A nanobody against a bacterial 2Fe-2S ferredoxin

The surface this nanobody covered on its target, a bacterial 2Fe-2S ferredoxin, took in a short helical stretch, the strand that follows it and a loop at the start of the chain. It offered exposed phenylalanine, methionine and proline side chains among glutamines, threonines and accessible backbone groups. All structures and binding effects described here were computed, and none has been tested by experiment.

Target sequence: MAEFKHVFVCVQDRPPGHPQGSCAQRGSREVFQAFMEKIQTDPQLFMTTVITPTGCMNACMMGPVVVVYPDGVWYGQVKPEDVDEIVEKHLKGGEPVERLVISKGKPPGMF

Starting nanobody: QVQLQESGGGLVQAGGSLRLSCAASGNTSGIINMGWYRQAPGKEREFVAAININGNTLYADSVKGRFTISRDNAKNTVYLQMNSLKPEDTAVYYCASDSFKYWGQGTQVTVSS

Residues are numbered sequentially along each chain, not by an antibody scheme. In the starting model, the binder's CDR2 gathered Ala50, Asn52, Asn56 and Leu58 around the target's Phe46, while Asn33 in CDR1 and Ser99 and Phe100 in CDR3 met the target's Met47. Each trial was made on the best design so far, called the baseline, and compared with it.

The first trial was S99K, and with it the binder was predicted to bind less avidly. Ser99 had shared a backbone hydrogen bond with the target's Met47 and rested against its Thr48. Lysine keeps the same backbone, so its long, charged side chain was the likelier problem, though the variant's placement was too uncertain to confirm this.

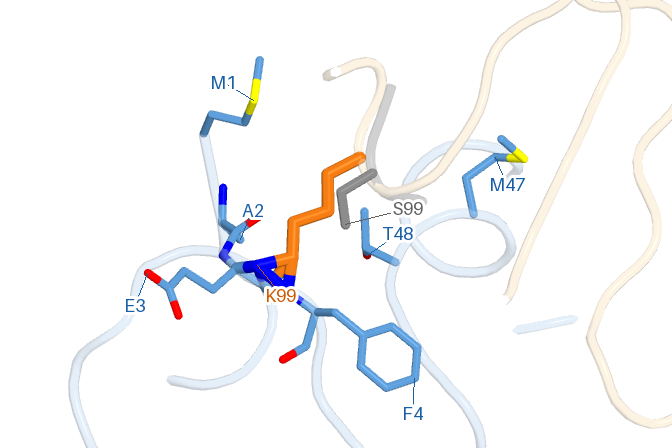
S99K near target Phe4, Met47 and Thr48, with the old side chain gray, the new one orange and the target's residues blue. Dashes in these pictures mark polar contacts in a single prediction; the text follows the consensus of the predictions, so the two can differ.

With F100H in trial 2, the computed association seemed to hold. Phe100 had lain against the target's Gln44 and Met47, and the smaller, more polar histidine ring kept only Met47. The Gln44 contact apparently mattered little, but without a gain the baseline stayed as it was.

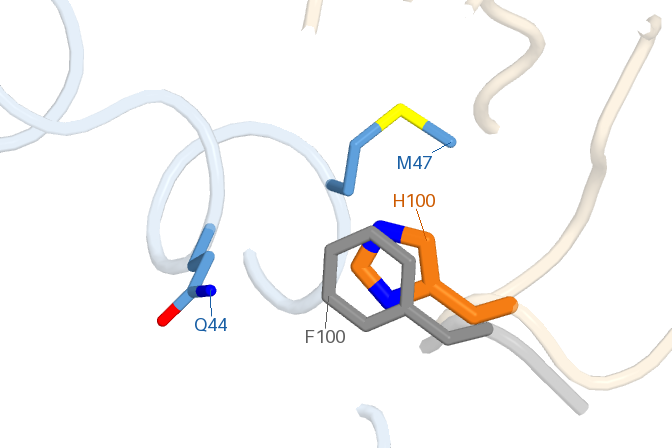
F100H beside target Gln44 and Met47.

Trial 3 was G35S, and the variant's predicted engagement with the target faded. Gly35, in CDR1, had only grazed the target's Met47, and with serine there the complex could not be modeled reliably. Glycine has no side chain, so its value may have been the room it left.

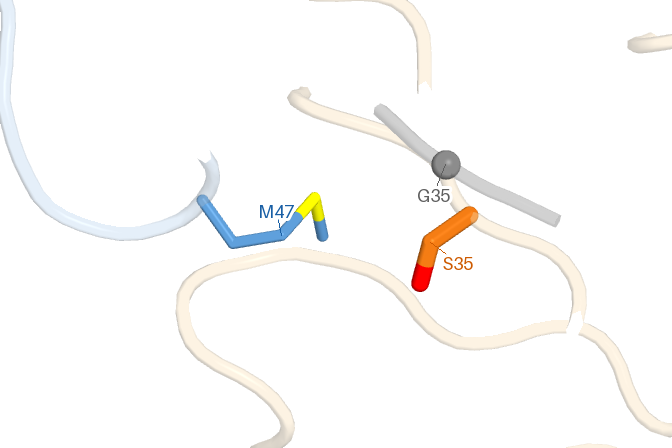
G35S beside target Met47.

After G35M in trial 4, the binder was expected to bind far more loosely. A methionine might in principle have turned the faint contact with the target's Met47 into a substantial hydrophobic one. No dependable binding arrangement emerged, however, which again suggested a shortage of space.

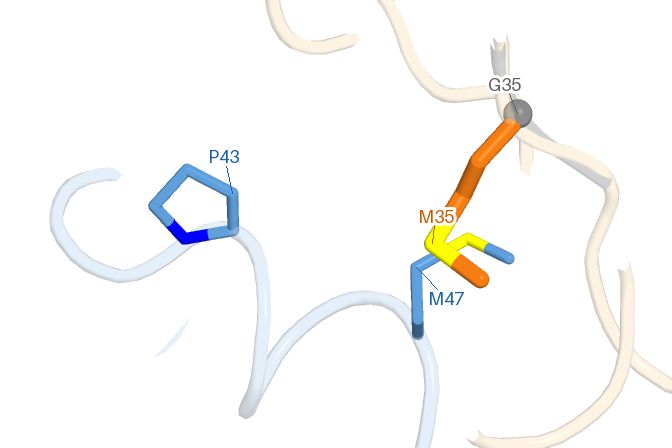
G35M laid onto the baseline's pose, near target Pro43 and Met47.

Trial 5 combined L58R and S99Q, and predicted binding was severely impaired. Leu58 had nestled against the target's Gln40, Pro43 and Phe46, while Ser99 had met Met47 and Thr48. The pair put a charge on a largely nonpolar patch and a longer side chain close to the target's backbone. The variant could not be placed with confidence, and the blame could not be divided between the mutations.

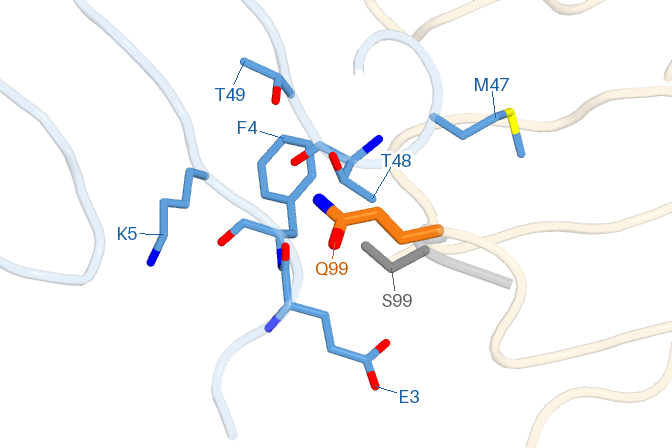
S99Q, from the double variant laid onto the baseline's pose, near target Phe4, Met47 and Thr48.

With N33Y in trial 6, the binder was predicted to bind much less avidly. Asn33 had hydrogen-bonded to the backbone of the target's Phe46 and Met47 and leaned on Met47. A tyrosine ring was probably too large for so close an approach, and the models gave no trustworthy complex.

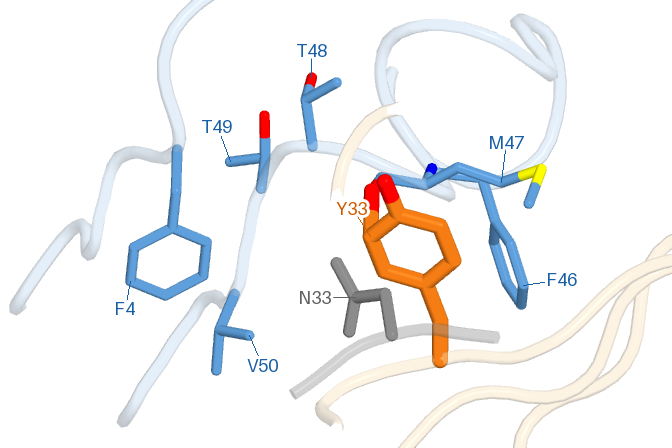
N33Y among target Phe4, Phe46, Met47 and Val50.

With G35V in trial 7, the modeled association seemed to deteriorate sharply. Where glycine had just brushed the target's Met47, valine added a branch right next to the binder's backbone, and the binding position became uncertain. Polar, long and branched replacements had all fared poorly, pointing to bulk as the common cause.

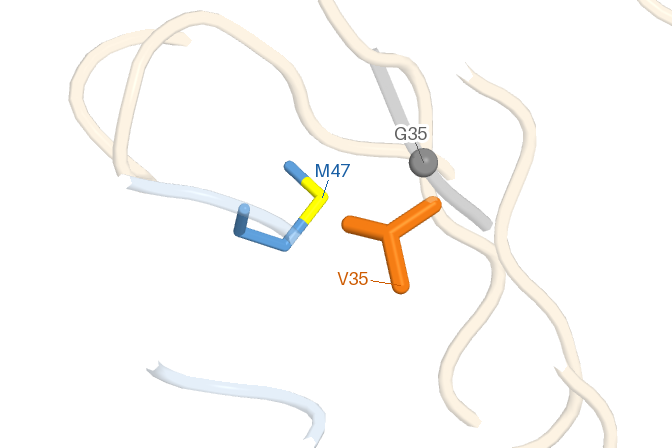
G35V beside target Met47.

Trial 8 was L58Y, and predicted engagement fell steeply. An aromatic ring can pair well with proline and phenylalanine, but this variant found no convincing fit. The spot that leucine had filled beside the target's Gln40, Pro43 and Phe46 may not have suited a longer, flat side chain.

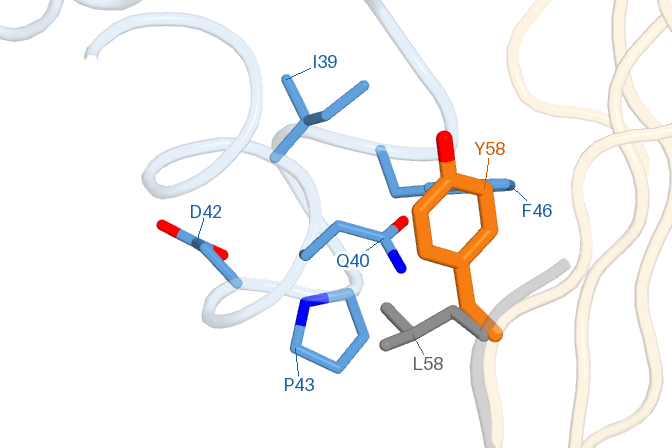
L58Y laid onto the baseline's pose, near target Gln40, Pro43 and Phe46.

After L58V in trial 9, the binder was expected to bind far more loosely. Valine is nonpolar like leucine but shorter, and perhaps could not span the target's Gln40, Pro43 and Phe46. This complex was also poorly defined. Taken with tyrosine, the result suggested that shape mattered as well as hydrophobicity.

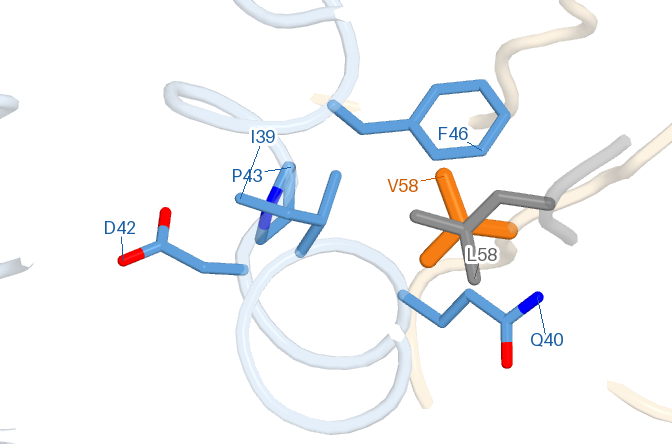
L58V near target Gln40, Pro43 and Phe46.

In trial 10, N33L left predicted binding badly impaired. Leucine branches at the same point as asparagine, but it is somewhat bulkier and its side chain cannot hydrogen-bond to the backbone of the target's Phe46 and Met47. With no reliable model of the complex, crowding and lost bonding could not be told apart.

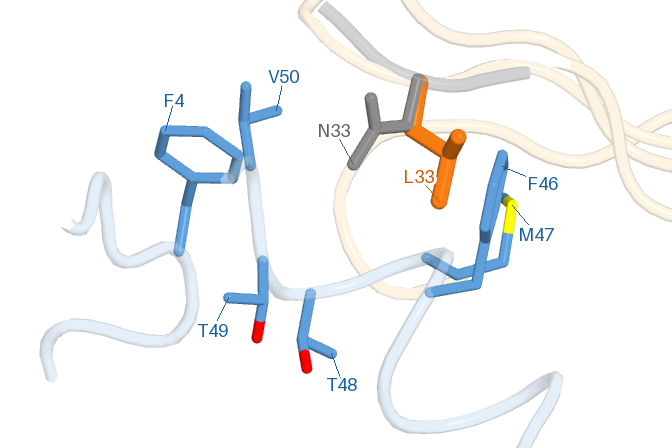
N33L laid onto the baseline's pose, among target Phe4, Phe46, Met47 and Val50.

With M34I in trial 11, the binder was predicted to bind more avidly. Both residues made only glancing contact with the target's Met47, so the direct contact explained little. Elsewhere, the binder's Ile53 came to rest on the target's Val50, and Asn33 lost its hydrogen bond to the Phe46 backbone. This position usually faces into a nanobody's core, so isoleucine may have acted by adjusting the nearby loops. M34I was carried into the new baseline.

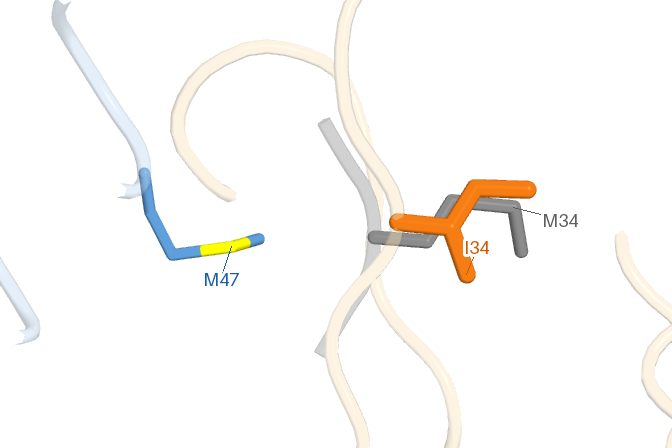
M34I near target Met47.

With I32Y in trial 12, the computed association seemed to improve. In the baseline, Ile32 had touched the target's Phe4 and Val50, whereas tyrosine touched Phe4 alone. A broad ring may have been a better partner for that phenylalanine, enough to outweigh the lost contact. I32Y joined the baseline.

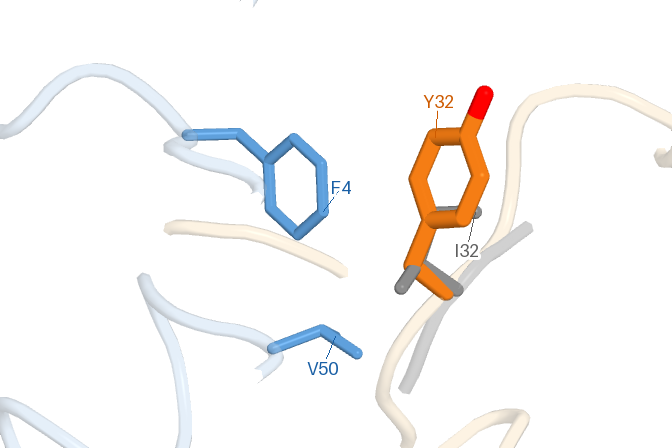
I32Y beside target Phe4 and Val50.

Trial 13 paired N33V with G55D, and predicted engagement intensified. In this baseline's model, Asn33 again bonded to the backbone of the target's Phe46 and lay against Met47. Valine gave up that bond for nonpolar contact with both residues, and the binder's Asp98 gained a contact with the target's Phe4. Position 55, in CDR2, had no consistent contact with the target as either glycine or aspartate. Valine offered the more visible explanation, but neither mutation was tested alone, and both were carried forward.

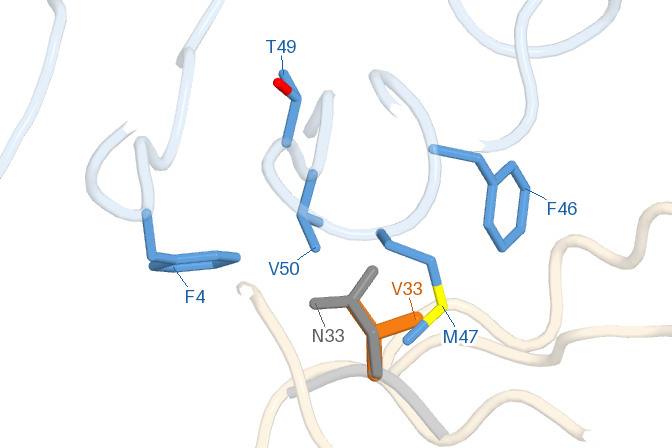
N33V among target Phe4, Phe46, Met47 and Val50.

Trial 14 returned to G35S, after which the binder was expected to bind far more loosely than the updated baseline. Gly35 had still only skimmed the target's Met47, and serine once more left the binder's placement unresolved. The changes at positions 32 to 34 had apparently made no room for it.

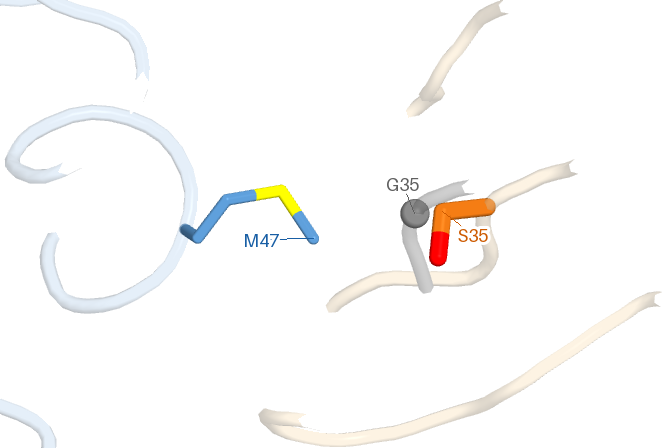
G35S in the updated design, beside target Met47.

In trial 15, L58N left predicted binding heavily impaired. Asparagine hydrogen-bonded to the backbone of the target's Ile39 and Gln40 and still touched Phe46, but it lost leucine's snug contacts with Gln40 and Pro43. The new bonds probably could not repay that loss, since a polar group must shed water to form them.

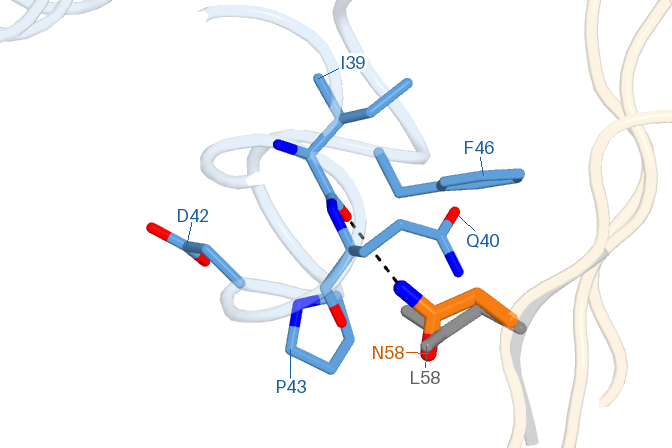
L58N near target Ile39, Gln40, Pro43 and Phe46.

With V33T in trial 16, the binder was predicted to bind much as before. Threonine has nearly the shape of valine, with a hydroxyl replacing a methyl, and it kept the contacts with the target's Phe46 and Met47. Compact shape seemed to count for more than strict hydrophobicity here. The baseline retained valine.

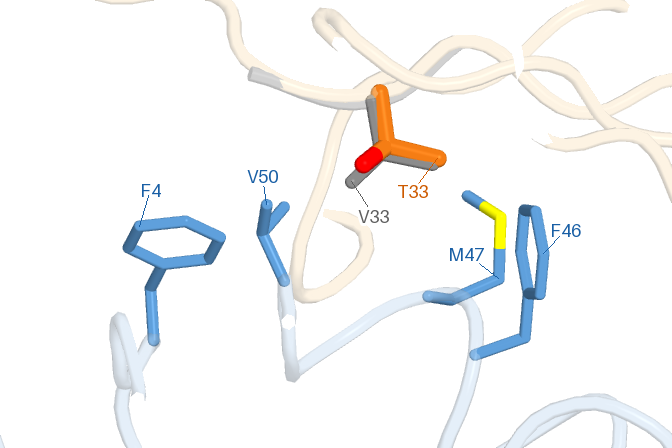
V33T beside target Phe46 and Met47.

With V33L in trial 17, the modeled association seemed to deteriorate greatly. Valine had fitted against the target's Phe46 and Met47, but the longer leucine gave no credible complex. Valine had no side-chain hydrogen bond to lose, so crowding became the likelier explanation for leucine's poor showing in both backgrounds.

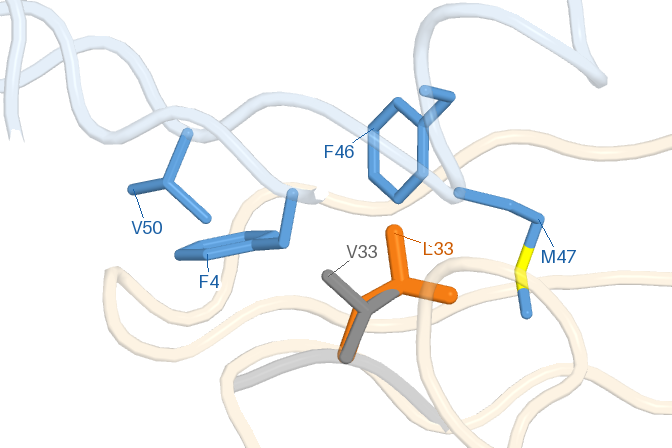
V33L laid onto the baseline's pose, beside target Phe46 and Met47.

The best design was therefore the one from trial 13, carrying I32Y, N33V, M34I and G55D. It was predicted to bind far better than the starting nanobody, and its interface was modeled with confidence.

Final nanobody: QVQLQESGGGLVQAGGSLRLSCAASGNTSGIYVIGWYRQAPGKEREFVAAININDNTLYADSVKGRFTISRDNAKNTVYLQMNSLKPEDTAVYYCASDSFKYWGQGTQVTVSS

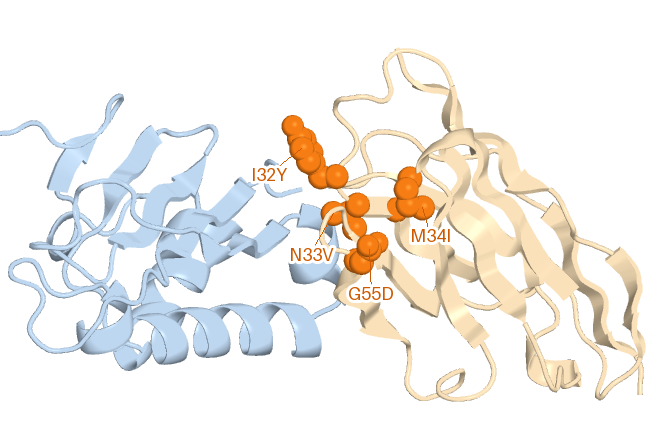
The whole final complex, with the target pale blue, the binder pale orange and the side chains that differ from the start shown as orange spheres.

Against this target, the predictions favored a close, largely nonpolar fit around its Phe46 and Met47. On the binder, that meant leucine at 58 to span the target's Gln40, Pro43 and Phe46, a compact valine or threonine at 33, and glycine at 35. They also favored tyrosine at 32 against the target's Phe4 and isoleucine at 34, probably as support for the loops. Position 100 accepted either phenylalanine or histidine against Met47, while the contribution of Asp55 remained unknown.

Hydrogen bonds framed this center in the final model. The binder's Ser99 bonded to the backbone of the target's Ala2, Phe4 and Met47, Asn54 to its Ile51 and Thr52, and the Thr57 backbone to its Gln40, though of these only Ser99 was ever varied. The predictions argued against adding a side chain at 35, placing leucine or tyrosine at 33, lengthening Ser99 to lysine, or exchanging Leu58 for a shorter, aromatic or polar residue, even one that brought new hydrogen bonds.